# Side-chain choices for a nanobody against a K homology domain

A helical methionine is the landmark of this site, sharing the surface with several isoleucines, aspartates and arginines. The target is a K homology domain-containing protein from unclassified Candidatus Omnitrophota, possibly just one domain of it. Every structure and outcome here is a computed prediction, and none comes from an assay.

Target: MDNLKISVLLERDDFKMEIIGRDARNIRCFEQETGVKVVIDDTPQRVFLVGTDLPSLENARRIMEKLVRDKKITEAKIKEYKKLCSE

Starting nanobody: QVQLQESGGGLVQAGGSLRLSCAASGSLSSFGYYTWYRQAPGKQREWVATMISPENIYYASSVEGRFTLSRDNAKNTVYLQMNSLKPEDTAVYYCNLRTMSGEYWGQGTQVTVSS

Structure prediction before any mutation:
Amino acid sequence: MDNLKISVLLERDDFKMEIIGRDARNIRCFEQETGVKVVIDDTPQRVFLVGTDLPSLENARRIMEKLVRDKKITEAKIKEYKKLCSE
Amino acid sequence: QVQLQESGGGLVQAGGSLRLSCAASGSLSSFGYYTWYRQAPGKQREWVATMISPENIYYASSVEGRFTLSRDNAKNTVYLQMNSLKPEDTAVYYCNLRTMSGEYWGQGTQVTVSS
Repeated sequence: MDNLKISVLLERDDFKMEIIGRDARNIRCFEQETGVKVVIDDTPQRVFLVGTDLPSLENARRIMEKLVRDKKITEAKIKEYKKLCSE
Repeated sequence: QVQLQESGGGLVQAGGSLRLSCAASGSLSSFGYYTWYRQAPGKQREWVATMISPENIYYASSVEGRFTLSRDNAKNTVYLQMNSLKPEDTAVYYCNLRTMSGEYWGQGTQVTVSS
């Protein structure tokens, strides 16, 4: 219905590029796998997840938090964490 | 809606310089981030550089040290300064903006570097 927006905290701003990935491969993969939109701007130490469905947003947040803790993101890890966080 | 217009392309000899501009207009409701891509005939689109903020800029290894991104907030314009140009830099250069409202592309500007 209405768009919902939640944030994910980052330890450092330069991790934003790892979330995007070369050729935007990571951000596109994450959005495709989770169904939420990732919004990145100059807001310090935050990225935002936007969607219309709270369960999907909470699932996407859990996945993103695991990726951020790993400090290295790949399409394979996104898919792996999607499986781990799915019910 | 957001419109992007690239400009500044052209024909230049190897070793020369060009400055590309990407001017954003329309309903700029939120900040996002800008990316330059390029595409040579018969090749896949290639990432060139991304600016998330003036302090958070990334370049492809093939252009690092030669290309510089900058931004003029008053004009909502991002610039790509291209120095020490090589024939392999020949391509159509595209500006991309990703925001909360969507992903936007310009129509592209041709850069041709002759030897």

Numbering runs sequentially along each chain rather than following an antibody scheme. Each trial swaps binder residues in the best design so far and is compared with that design.

## 1. Tyr33Val, Arg98Ala and Met100Phe

With Tyr33Val, Arg98Ala and Met100Phe, the binder is predicted to bind far more loosely. The original residues contact target Ile20 and Ile40 (Tyr33), Glu31 (an Arg98 salt bridge), and Val39 and Val50 (Met100). The variant has no reliable pose, and no single swap can be blamed.

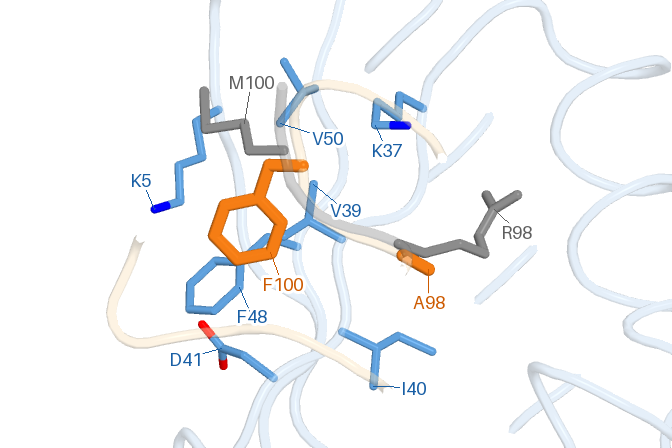
Met100Phe and Arg98Ala overlaid on the earlier pose with target Lys37, Val39 and Val50, showing old side chains in gray, new in orange and target residues in blue. These views use one predicted model apiece and draw its polar contacts as dashes; some don't hold up in repeat predictions, and the text doesn't count them.

## 2. Tyr33Phe, Ser53Lys and Asn56His

If the binder takes on Tyr33Phe, Ser53Lys and Asn56His, its predicted engagement is badly impaired. In CDR2, Ser53 starts against target Asp42, while Asn56 hydrogen-bonds to the Asp13 backbone. The variant's placement is too uncertain to tell what replaces those contacts.

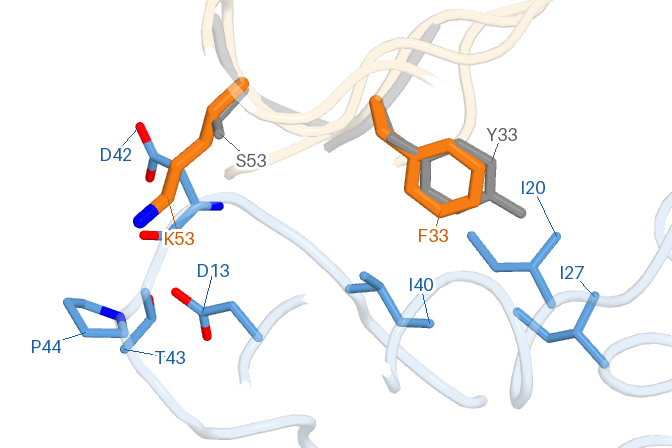
Tyr33Phe and Ser53Lys overlaid on the earlier pose with target Ile20, Ile40 and Asp42.

## 3. Tyr33Phe

The Tyr33Phe variant brings no real gain or loss in predicted binding. This CDR1 ring keeps target Ile20 and Ile40 and adds Ile27, so its hydroxyl seems dispensable. That points to the CDR2 swaps, or the combination, as the trouble in trial 2. Tyr33 stays for now.

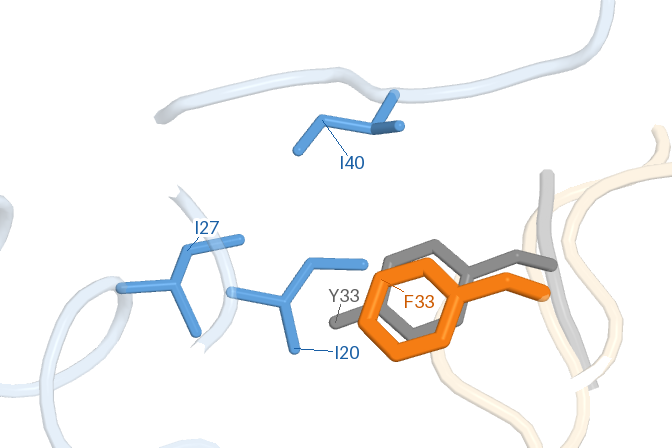
Tyr33Phe with target Ile20, Ile27 and Ile40.

## 4. Met100Asn

With Met100Asn, predicted binding is far looser. Methionine reaches from CDR3 to Val39 and Val50 on the target's strands, whereas the variant finds no convincing pose. Asparagine may be too short to cover those valines.

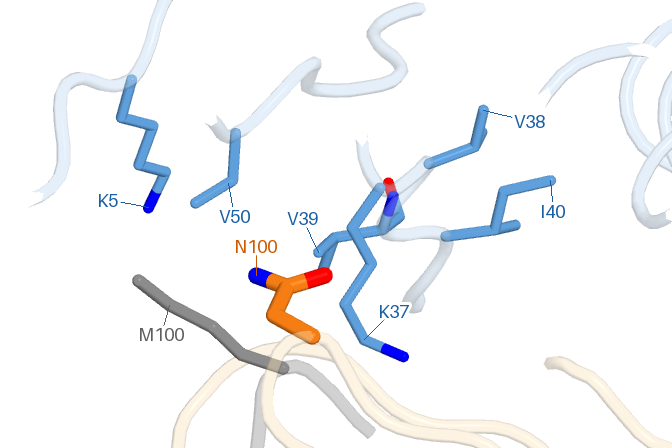
Met100Asn overlaid on the earlier pose with target Val39 and Val50.

## 5. Tyr58Asp

If the binder takes on Tyr58Asp, its predicted engagement is enhanced. This CDR2 position keeps target Met17 but gives up its packing and backbone hydrogen bond with Asp14. Binder Ile52 gains contact with Met17 as Trp47 loses it. The contacts don't explain the gain, though a smaller side chain may let the loop settle better. Asp58 is carried forward.

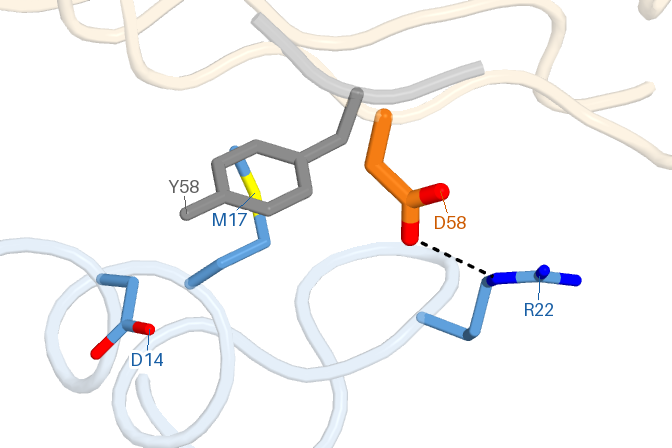
Tyr58Asp with target Asp14, Met17 and Arg22.

## 6. Ile52Val

The Ile52Val variant is predicted to bind about equally well. In CDR2, isoleucine spans target Lys16, Met17, Ile20, Ile40 and Asp41, while valine keeps only the last two. A new hydrogen bond from binder Tyr37 to target Asp23 may compensate. Ile52 stays.

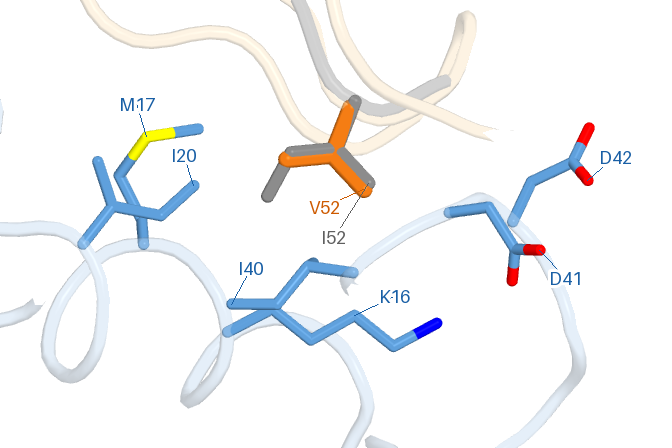
Ile52Val with target Lys16, Met17, Ile20, Ile40 and Asp41.

## 7. Thr50Phe

Thr50Phe is predicted to loosen binding. Threonine rests on target Met17, and the ring adds Ile20, but binder Asn56 loses its hydrogen bond to the Asp13 backbone. The extra bulk probably nudges CDR2 out of place.

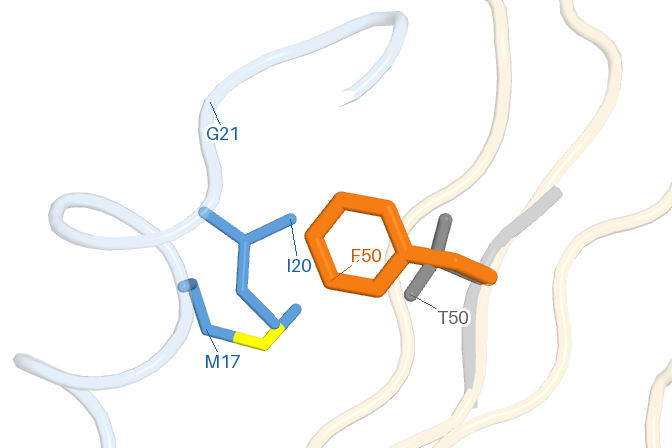
Thr50Phe with target Met17, Ile20 and Gly21.

## 8. Ile52Leu

With Ile52Leu, expect engagement to be severely impaired. Leucine keeps target Lys16, Met17 and Ile20 but lets go of Ile40 and Asp41, the pair valine retains. Binder Tyr59 gains a backbone hydrogen bond with target Arg22, but the Asn56 bond to Asp13 and the binder's Arg71 salt bridge to Asp42 disappear. Branching next to the backbone, shared by isoleucine and valine, seems to matter.

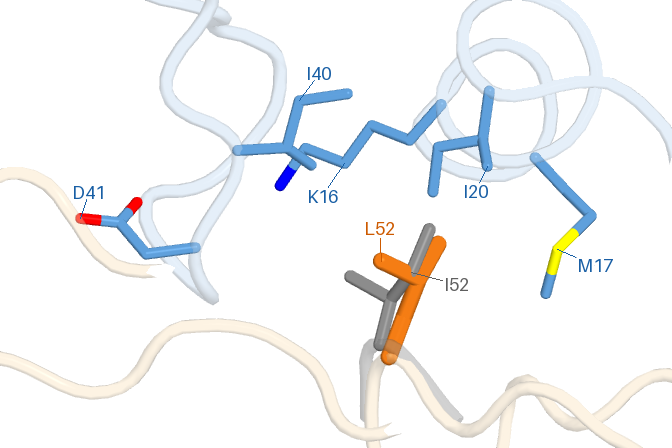
Ile52Leu with target Met17, Ile20, Ile40 and Asp41.

## 9. Phe31Lys

The Phe31Lys variant is a keeper, with better predicted binding. This CDR1 phenylalanine has no stable target contact, and lysine only grazes Asp41. So light a touch explains little, but positive charge plausibly suits the acidic loop holding target Asp41 and Asp42.

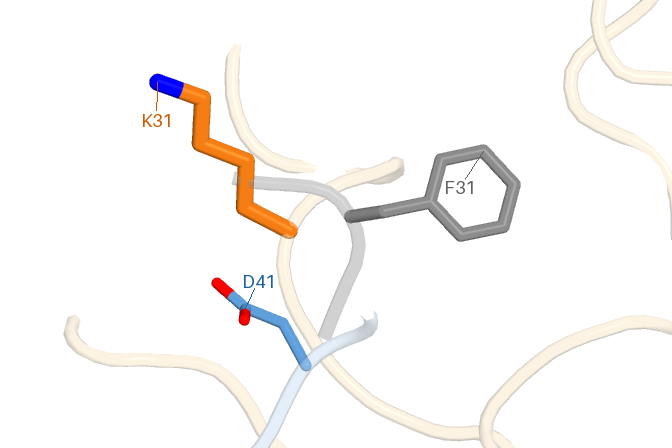
Phe31Lys with target Asp41.

## 10. Asp58Leu

Asp58Leu makes predicted binding far looser. Leucine keeps target Met17 and adds Arg22. Binder Lys31 gains a salt bridge to Asp42, while binder Arg45 loses one to Asp23. A greasy side chain may suit the area near Arg22 less well than a negative one, although Asp58 shows no salt bridge there.

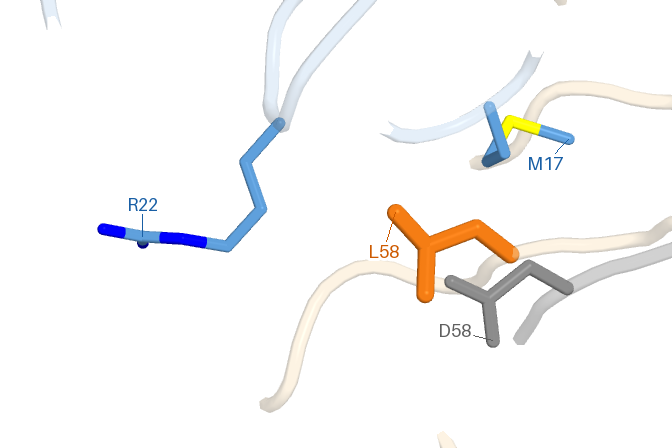
Asp58Leu with target Met17 and Arg22.

## 11. Tyr33Phe, Ile57Leu and Met100Gln

If the binder takes on Tyr33Phe, Ile57Leu and Met100Gln, its predicted engagement improves. Phe33 again adds target Ile27, and position 57 in CDR2 brushes Met17 either way. Met100 here contacts Val39 and makes a backbone hydrogen bond with Lys37, while Gln100 lacks that bond but covers Val39 and Val50. Glutamine has roughly methionine's reach, which may be why it fits where asparagine does not. All three swaps carry forward, with credit unassigned.

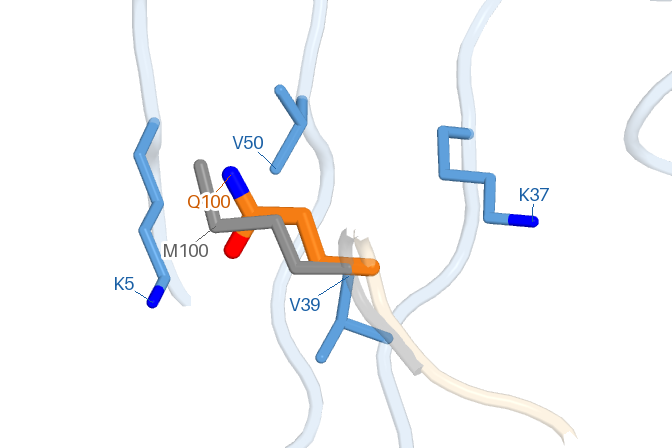
Met100Gln with target Lys37, Val39 and Val50.

## 12. Asp58Trp

The Asp58Trp variant is one to drop, with weaker predicted binding. Both residues contact only target Met17, so the contacts offer no explanation. Still, tyrosine, leucine and tryptophan have each trailed aspartate, suggesting a preference for small size, negative charge or both.

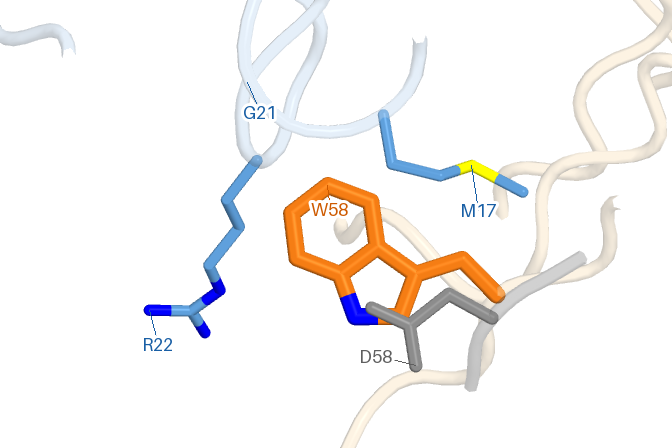
Asp58Trp with target Met17, Gly21 and Arg22.

## 13. Phe33Tyr

With Phe33Tyr, predicted binding is essentially unchanged. Tyrosine gives up target Ile27 and keeps Ile20 and Ile40, mirroring trial 3. The gain in trial 11 therefore probably comes from position 57, position 100 or both. Phe33 stays.

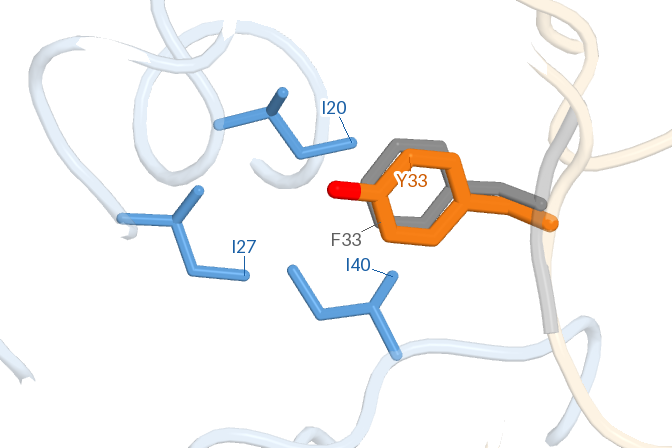
Phe33Tyr with target Ile20, Ile27 and Ile40.

## 14. Phe33Pro

If the binder takes on Phe33Pro, its predicted engagement falls sharply. Proline keeps target Ile20 and Ile40 and loses Ile27, just as tyrosine does. However, binder Lys31 and Ile52 also leave Asp41, and Arg71 loses its salt bridge to Asp42. Proline's constrained backbone or smaller surface probably unsettles these neighbors.

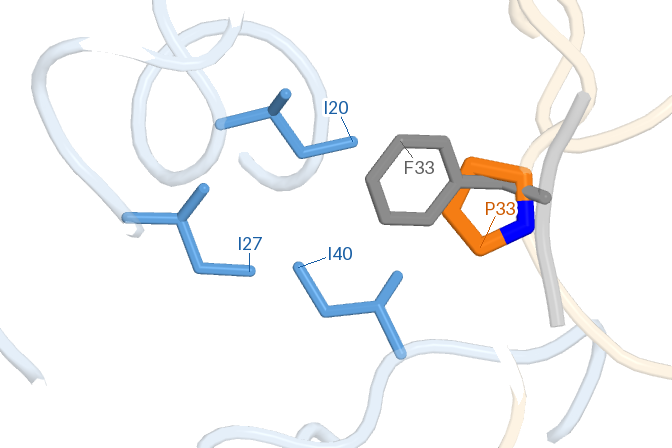
Phe33Pro with target Ile20, Ile27 and Ile40.

## 15. Phe33Tyr, Ile52Phe and Gln100Lys

The Phe33Tyr, Ile52Phe and Gln100Lys variant is predicted to bind far worse. All three original residues lie on hydrophobic target side chains, and no dependable pose emerges without them. Since Phe33Tyr alone is neutral, the suspects are crowding at 52 and a positive charge against target Val39 and Val50.

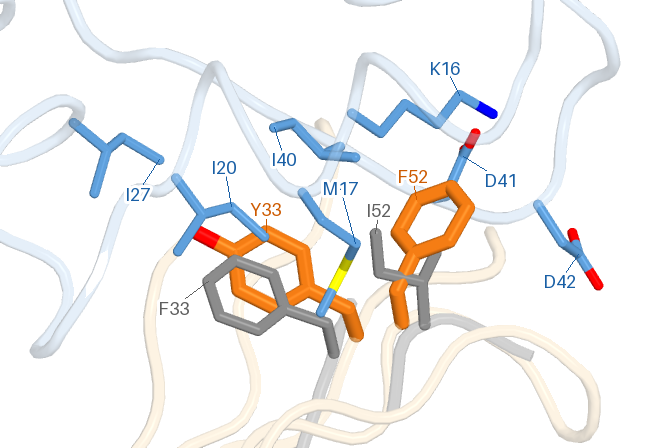
Ile52Phe and Phe33Tyr with target Met17, Ile20, Ile27 and Ile40.

## 16. Lys31Thr, Gln100Leu and Glu103Tyr

With Lys31Thr, Gln100Leu and Glu103Tyr, predicted binding is far looser. Thr31 keeps target Asp41 but lacks the salt bridge Lys31 now makes to Asp42. Leu100 retains both valines. In CDR3, Tyr103 trades a salt bridge with target Arg28 for a hydrogen bond to Glu31. Losing these charge pairs may outweigh moving binder Arg98 away from like-charged Arg28, but no swap is isolated.

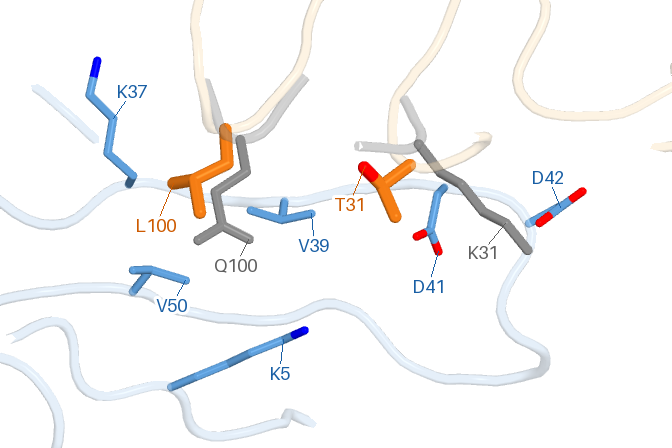
Gln100Leu and Lys31Thr with target Val39, Asp41, Asp42 and Val50.

## What this target wants from a binder

The best design overall comes from trial 11 and carries Phe31Lys, Tyr33Phe, Ile57Leu, Tyr58Asp and Met100Gln. It has a confidently modelled interface and is predicted to bind far better than the start.

Final nanobody: QVQLQESGGGLVQAGGSLRLSCAASGSLSSKGFYTWYRQAPGKQREWVATMISPENLDYASSVEGRFTLSRDNAKNTVYLQMNSLKPEDTAVYYCNLRTQSGEYWGQGTQVTVSS

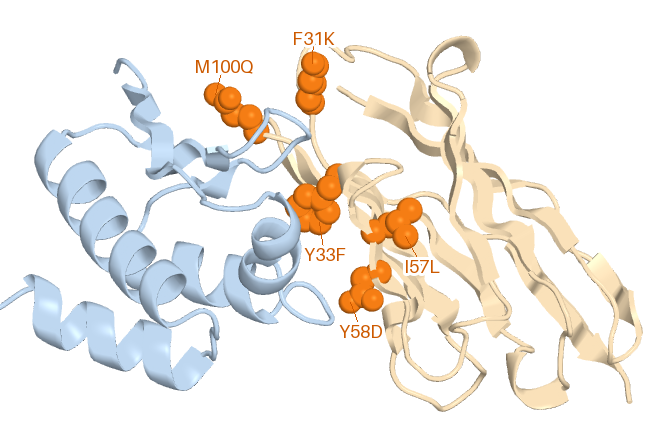
The final complex, with the target pale blue, the binder pale orange and side chains that differ from the start as orange spheres.

Over target Met17, Ile20, Ile27 and Ile40, the predictions favor phenylalanine or tyrosine at binder position 33, isoleucine or valine at 52, and the compact threonine at 50. They favor aspartate at 58, and a long, uncharged side chain such as glutamine or methionine at 100, across target Val39 and Val50.

Around that core, they favor lysine at 31 beside the acidic loop. The best design also keeps salt bridges from binder Arg71, Arg98 and Glu103 to target Asp42, Glu31 and Arg28 respectively, plus Asn56's hydrogen bond to Asp13, though none is tested alone.

The predictions argue against proline at 33, phenylalanine at 50, leucine at 52, bulky or greasy residues at 58, and asparagine at 100.